# Nanobody replacements against a heterokaryon incompatibility domain

The target is a heterokaryon incompatibility domain-containing protein from leotiomyceta.

Target sequence: MWLLSTNPDGSFSLTDFIGDAIPSYAILSHTWAADNQELTFQDLKNGLGFGKEGYGKIQFCSEQAERDGLRYFWVDSCCIDKSNSAELQTAINSMFRWYQNAAKCYVYLSDVSTGKHS

Starting nanobody, numbered sequentially rather than by an antibody scheme: QVQLQESGGGLVQPGGSLRLSCAASGLTYNLISMGWFRQAPGKEREFVAMINWRGDITDYADSVKGRFTISRDNGKNTVYLQMDSLKPEDTAVYYCAARLAERPPGNTLVFKFSWGQGTQVTVSS

Co-folded model of the target and the binder:
């Protein structure tokens, strides 16, 4: 399970946790941006995505997790390597359990854009 | 440590063009992308454009799409921002930014910024 975290120096990390070593985490529940506006796993690895609407979701989740004393948080668009079919299949099969096991669930509502269908 | 040196700022009339350059030096082994942010007086620093290390993927703020072009010099750690059709709203200090990925101990990736000193771009009639 990949989790995001914000380090004390303001940098952020993406860490793959396995089994019962998974720390307490927050999970983001959100409505869609357009597919090309979601921040992806590959965007993070490429150091891109700053012009995407989905970048604000990461910042929001980081701020909320910090207020709740949680170091780690999960966002489906960028915490799943969709280019890895085995990882994608594992995430599909596990996603319900990951929502159940989260310490906090945050809702991100970007004004009227949460109602977009494009 | 990576060090960033900007050049090419200046004064230009509306509708004019400028080309910014940024050279990266020092330890560049973990450099994954480079680009530009800008800050107008009394405003927050905002994203302008980024290009990945391979030079094949670009990312632009909506406010500059179609007017600005980011490019990378092959074999050099230098990026360029071609700014065409400049508007008074483009007036800002332009900062070169490098995105760095630290090597993951225990399957961890850490993403940091390194910043240049900034170069002034002024668009005025």
């Amino acid at each position: 399970m990949w989790l995001l975290s914000t380090n004390p120096d303001g940098s952020f990390s993406l860490t793959d946790f396995i089994g019962d070593a998974i720390p307490s985490y927050a999970i983001l529940s959100h409505t869609w941006a357009a597919d090309n506006q979601e921040l992806t796993f590959q965007d993070l690895k490429n150091g891109l995505g700053f012009g995407k609407e989905g970048y604000g979701k990461i910042q929001f989740c980081s701020e909320q997790a910090e207020r709740d004393g949680l170091r780690y948080f999960w966002v489906d668009s960028c915490c799943i390597d969709k280019s890895n079919s085995a990882e994608l299949q594992t995430a599909i099969n596990s996603m319900f359990r990951w929502y159940q096991n989260a310490a906090k669930c945050y809702v991100y509502l970007s004004d009227v854009s949460t109602g977009k269908h494009s | 440590q990576v060090q960033l040196q900007e050049s090419g700022g200046g004064l230009v009339q509306p509708g004019g063009s400028l080309r910014l350059s940024c050279a990266a030096s020092g330890l560049t082994y973990n450099l994954i992308s480079m680009g530009w942010f800008r800050q107008a007086p009394g405003k927050e620093r905002e994203f302008v454009a980024m290009i990945n290390w391979r030079g094949d993927i670009t990312d632009y703020a909506d406010s500059v799409k179609g007017r600005f072009t980011i490019s990378r010099d092959n074999g050099k750690n230098t990026v360029y921002l071609q700014m065409d059709s400049l508007k008074p709203e483009d007036t800002a200090v332009y900062y070169c930014a490098a995105r760095l990925a630290e090597r993951p101990p225990g399957n961890t990736l850490v993403f940091k910024f390194s910043w240049g000193q900034g170069t002034q771009v002024t668009v005025s009639s």

All structures and binding effects here are computed, not measured.

## CDR1

The first design is S33→H. The binder's S33 lies against target G47 and hydrogen-bonds to its backbone. With histidine, the binder is expected to bind far less tightly. No reliable pose emerges, perhaps because the ring cannot fit so close to the target's main chain. The starting sequence remains the template, the best design so far.

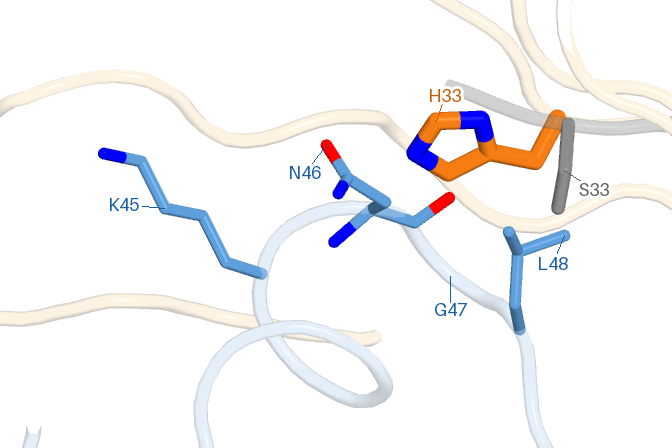
S33→H near target K45, N46, G47 and L48, with the old side chain gray, the new one orange and target residues blue. Dashes in these pictures mark polar contacts in a single prediction; the discussion ignores those that don't recur across predictions.

Y29→S replaces a tyrosine that has no consistent contact with the target. Swapping in serine is predicted to make a much stronger binder. S29 makes no lasting contact either, and the only addition puts binder R103 near target K45, a pairing of like charges. The contacts don't explain the gain. This becomes the template.

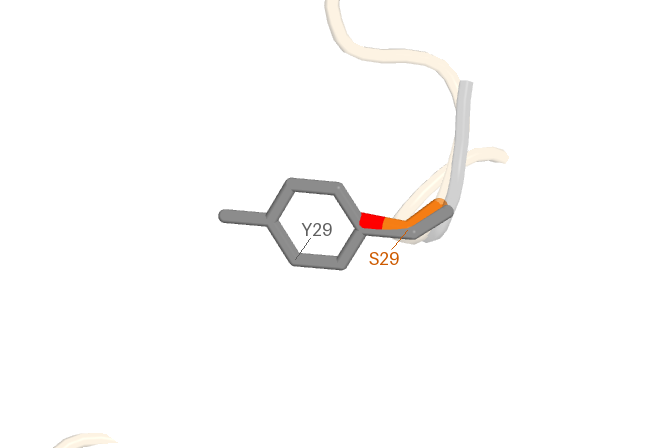
Y29→S, with no target residue near enough to draw.

I32→N changes a side chain that rests on target N46 and G47. From what the model says, it likely diminishes binding sharply. The binder cannot be placed with confidence, which suggests that isoleucine's nonpolar bulk helps seat CDR1. I32 stays.

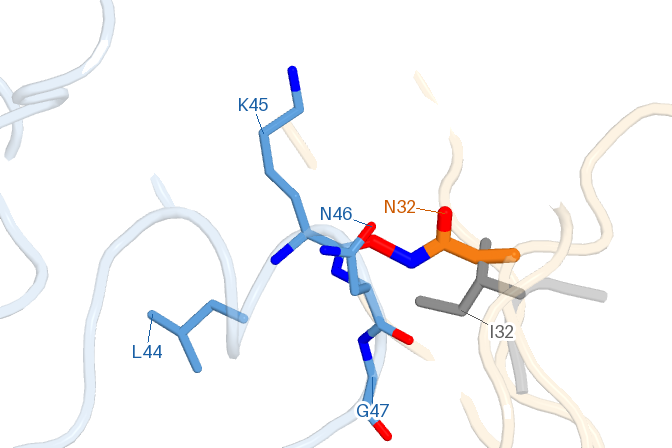
I32→N beside target L44, K45, N46 and G47.

Next is L31→I, at a position with no regular target partner. Predicted binding is enhanced. I31 also stays off the target, while binder F37 and F113 pick up target H117 and S118, respectively, and binder D59 loses its hydrogen bond to the target's F50 backbone. The β-branched side chain may act indirectly by adjusting the loop. The template now carries S29 and I31.

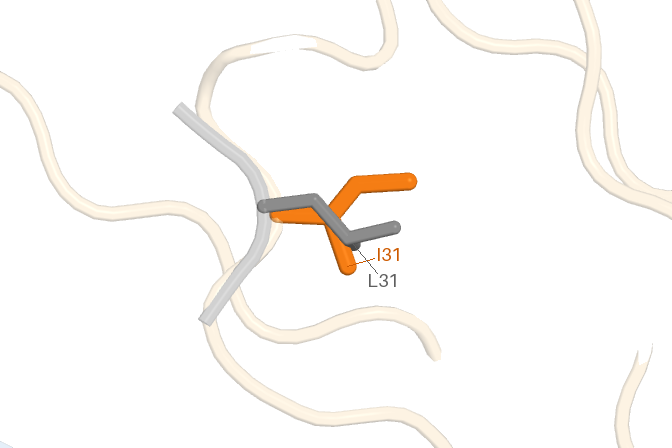
L31→I, with no target residue in drawing range.

I32→N is tried on this template, where I32 still leans on target N46 and G47. With asparagine, the binder is expected to bind much less tightly. N32 keeps N46 and hydrogen-bonds to the target's K45 backbone, but leaves G47. Binder D59 regains its F50 bond, while contacts with target S11, H117 and S118 disappear. Added hydrogen bonds apparently cannot make up for isoleucine's fit, so I32 is kept.

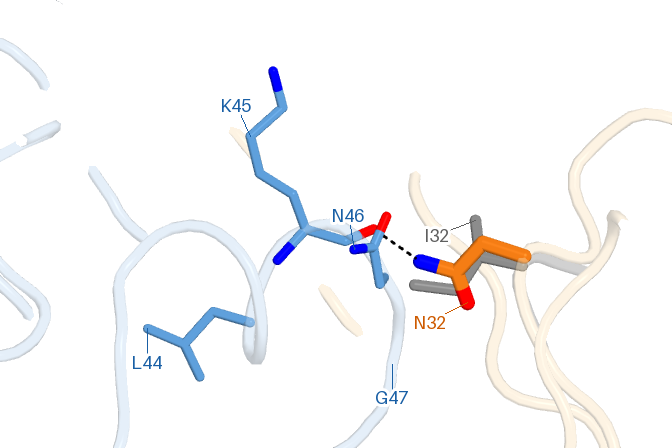
I32→N with target L44 through G47.

## CDR2 at target G49

D59→Q alters an aspartate that hydrogen-bonds to the backbone of target G49. Swapping in glutamine is predicted to leave an about equally good binder. Q59 preserves that bond and also touches target L48, so the negative charge seems dispensable. The template keeps D59.

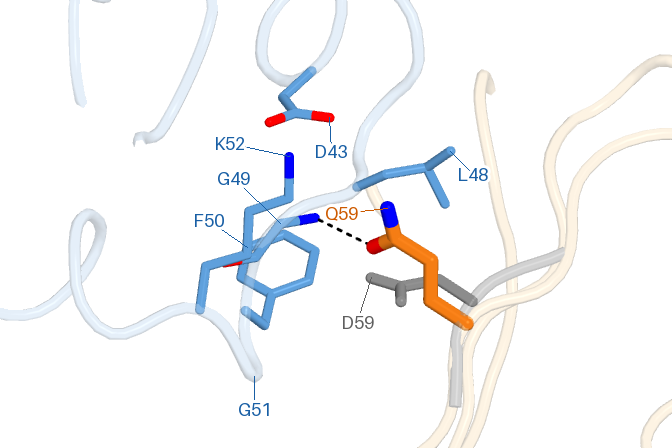
D59→Q among target D43, L48, G49, F50, G51 and K52.

D59→T puts a short, branched residue at the same G49 contact. According to the model, it likely weakens binding greatly. T59 only grazes target L48, and the G49 bond is gone, as are the binder's contacts with H117 and S118. Threonine's hydroxyl probably falls short of a backbone that aspartate and glutamine can reach. The template is unchanged.

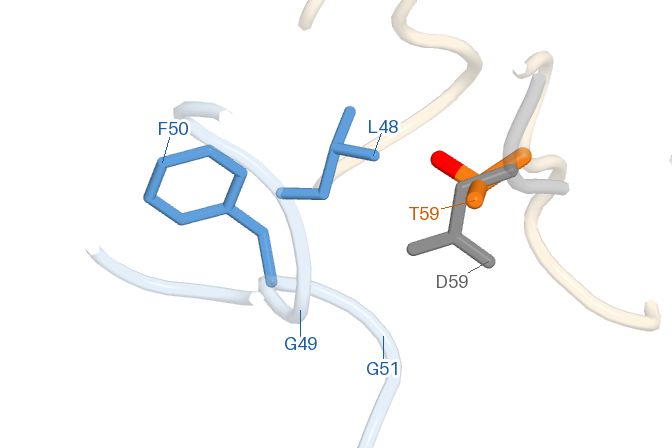
D59→T near target L48 through G51.

## CDR3 along the target's strands

Consider N107→Y. Binder N107 forms a main-chain hydrogen bond with target D16 and also nestles against that residue. Computed binding is greatly diminished. Y107 retains the bond but shifts its packing to target I18. The large ring may suit this strand edge less well than a compact amide, and N107 stays.

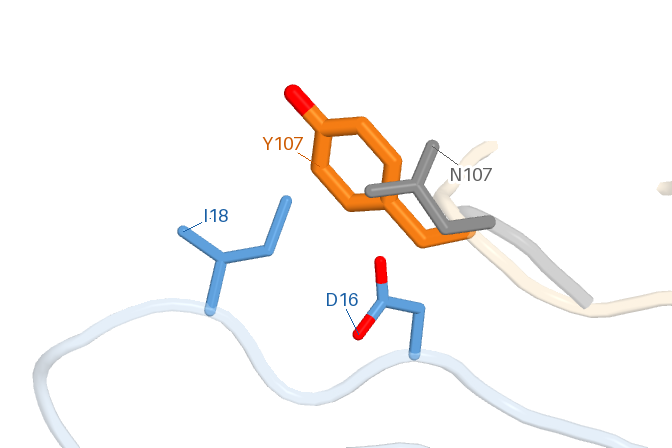
N107→Y beside target D16 and I18.

F113→P removes a ring that touches target F50, H117 and S118. With proline, the binder is expected to hold on far more weakly. P113 meets target G10 and S11 instead, and binder L109 and F111 add contacts with target W2 and F12, respectively. Losing aromatic cover on F50 is a plausible cost, though proline may also distort the loop. F113 is retained.

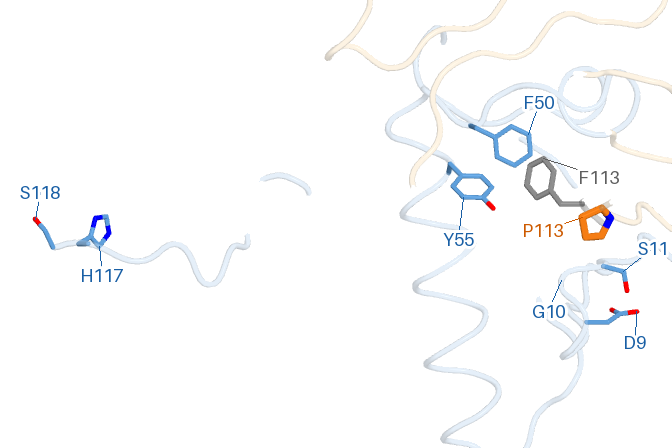
F113→P with target D9, G10, S11, F50, Y55, H117 and S118.

## Around the target's G47–G51 loop

I57→R changes a CDR2 residue lying on target L48. Swapping in arginine should, by prediction, leave binding about as strong. R57 keeps L48 and forms a salt bridge with target D43, while binder N52 gains a hydrogen bond to target N46. The cost of stripping water from these polar groups may cancel their benefit. I57 stays in the template.

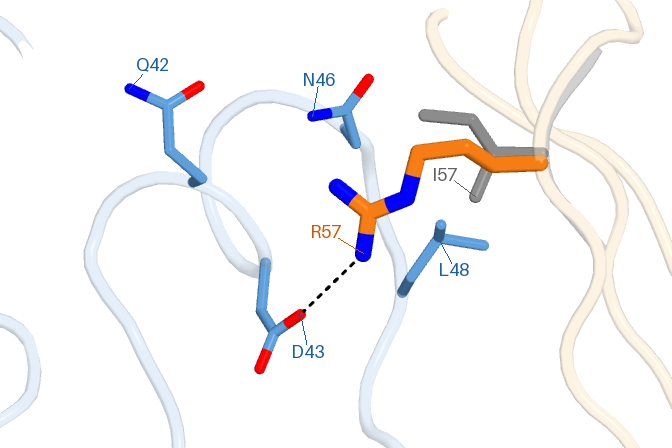
I57→R near target Q42, D43, N46 and L48.

S33→T adds a methyl group to the CDR1 serine that touches and hydrogen-bonds to target G47. The model indicates that this likely cuts binding severely. T33 bonds to the target's N46 backbone instead and sits against N46 and L48. Binder D59 gains backbone bonds, but binder I32 comes off G47 and framework F47 comes off target G51. Taken with the histidine result, this suggests little room for anything larger than serine, which is kept.

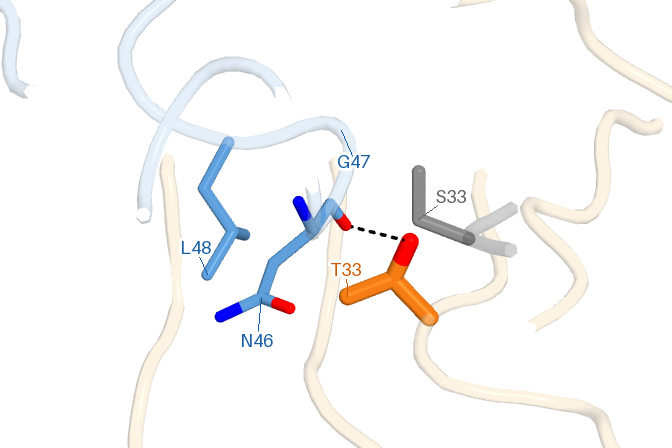
S33→T beside target N46, G47 and L48.

Here R99→L is examined. This CDR3 arginine lies across target G47 and F50 and hydrogen-bonds to the backbone of target S118. Modelled binding drops steeply. L99 still touches G47 and F50, but the bond is lost and framework F37 separates from F50 and H117. Arginine's length and polar tip may help organize this cluster, and R99 remains.

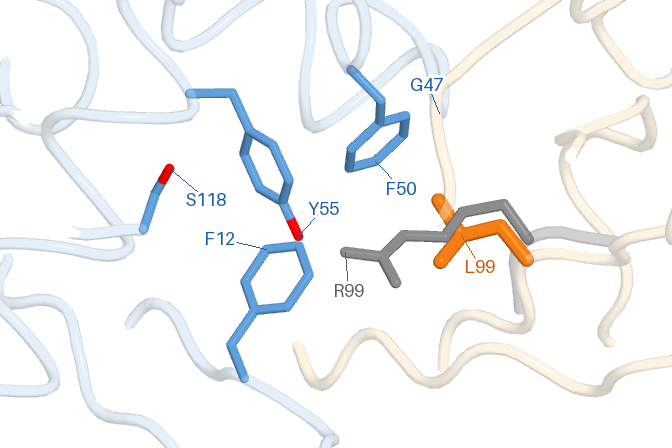
R99→L among target F12, G47, F50, Y55 and S118.

I57→L moves a branch point in the side chain that covers target L48. With leucine, the binder is expected to bind about as tightly. L57 makes the same contact, so exact shape seems to matter little here. The replacement is not carried forward.

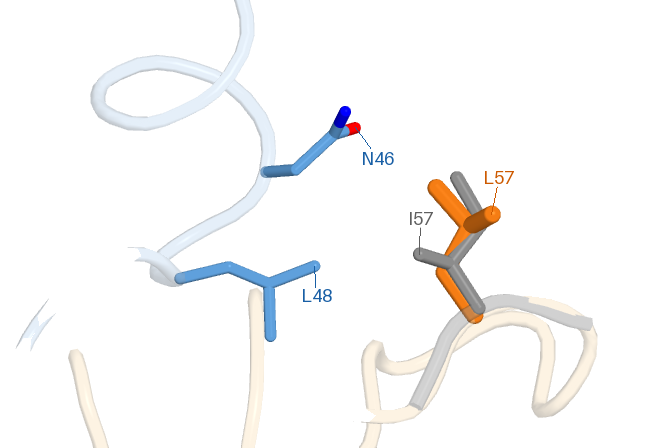
I57→L near target N46 and L48.

D59→L exchanges the hydrogen-bond partner of target G49 for a nonpolar residue of similar size. Swapping in leucine is predicted to give a far weaker binder, and there is no trustworthy pose to inspect. Together with glutamine and threonine, it points to a need for a polar group that reaches G49. D59 stays.

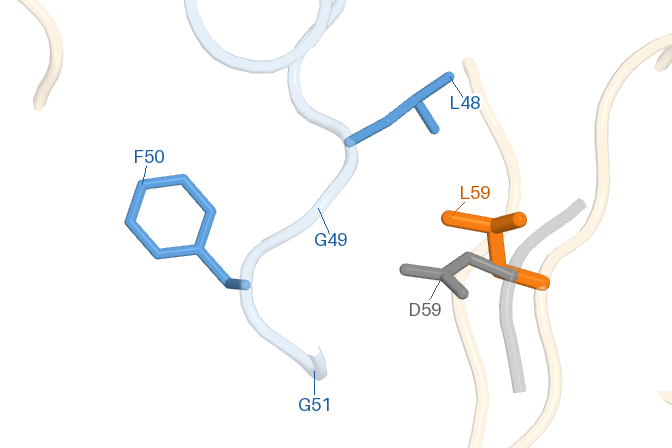
D59→L with target L48, G49, F50 and G51.

## CDR3 near target L14 and T15

G106→A adds a methyl to a glycine that only brushes target T15. From what the model says, it likely reduces binding a great deal. The complex is too uncertain for contacts to explain this. Glycine may allow a backbone turn that alanine resists, and the template keeps it.

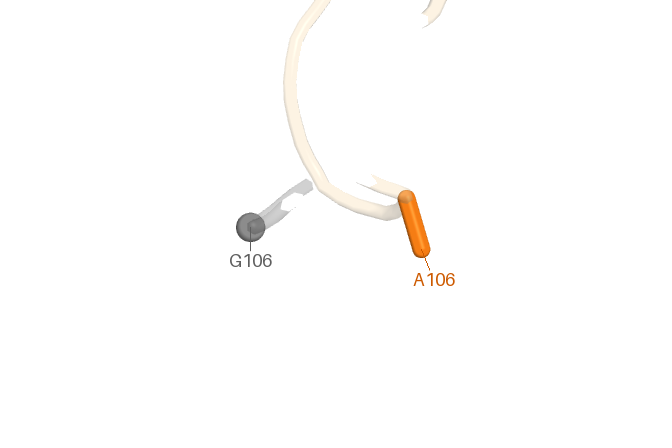
G106→A overlaid on the template's pose, with no target residue close enough to show.

Now take L109→I, where the binder's main chain hydrogen-bonds to that of target L14. Predicted binding is enhanced. I109 holds that bond and adds a contact with target K45. β-branched residues favor extended backbones, so isoleucine may steady the pairing as well as add packing. It joins the template.

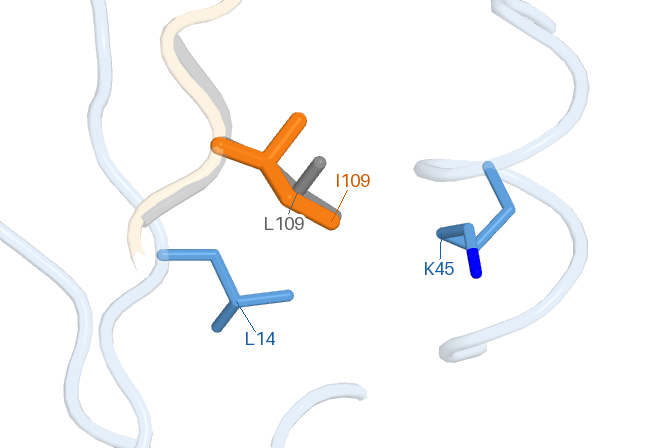
L109→I beside target L14 and K45.

## CDR2 at target L48

I57→L is applied to the template containing I109, with I57 again resting on target L48. With this replacement, the binder is expected to bind roughly as tightly as before. L57 keeps the L48 contact, presumably offering an equivalent nonpolar surface. The template retains I57.

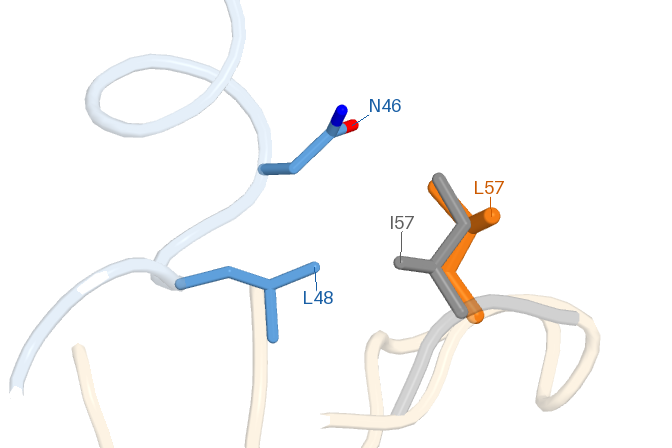
I57→L alongside target N46 and L48.

## What this target wants

The best design combines Y29→S, L31→I and L109→I. It is predicted to bind far better than the starting nanobody, and its interface is modelled with confidence.

Its sequence: QVQLQESGGGLVQPGGSLRLSCAASGLTSNIISMGWFRQAPGKEREFVAMINWRGDITDYADSVKGRFTISRDNGKNTVYLQMDSLKPEDTAVYYCAARLAERPPGNTIVFKFSWGQGTQVTVSS

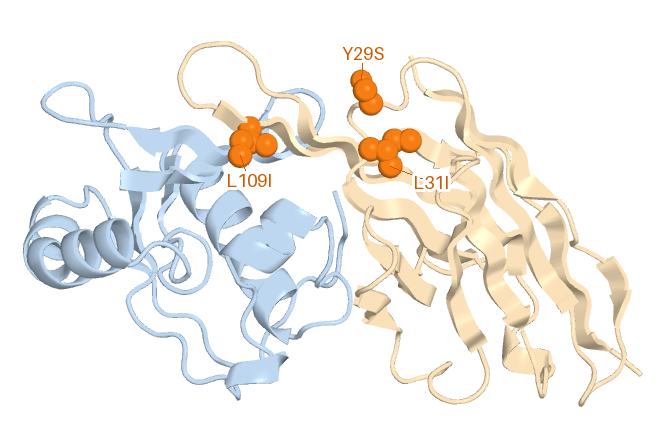
The whole complex, with the target pale blue, the binder pale orange and side chains that differ from the start as orange spheres.

The predictions favor a close fit around the target's G47–G51 loop. On the binder, that means nonpolar I32 and small, hydrogen-bonding S33 at target G47, plus aspartate or glutamine at 59 to reach the G49 backbone. Target F50 is surrounded by binder F37, F47, M50, R99 and F113. Of these only 99 and 113 are varied, and the long arginine and the aromatic ring are preferred. Binder position 57 is tolerant, with isoleucine, leucine and arginine all covering target L48.

They also favor main-chain pairing of binder 107, 109 and 111 with target D16, L14 and F12, supported by glycine at 106, compact asparagine at 107 and β-branched isoleucine at 109. Away from direct contact, serine at 29 and isoleucine at 31 help for reasons that remain unclear.

The predictions argue against extra bulk at binder 33, 106 or 107, asparagine at 32, leucine at 99, proline at 113, and any loss of the G49 bond from 59. A new hydrogen bond or salt bridge is not, by itself, a sign of better predicted binding.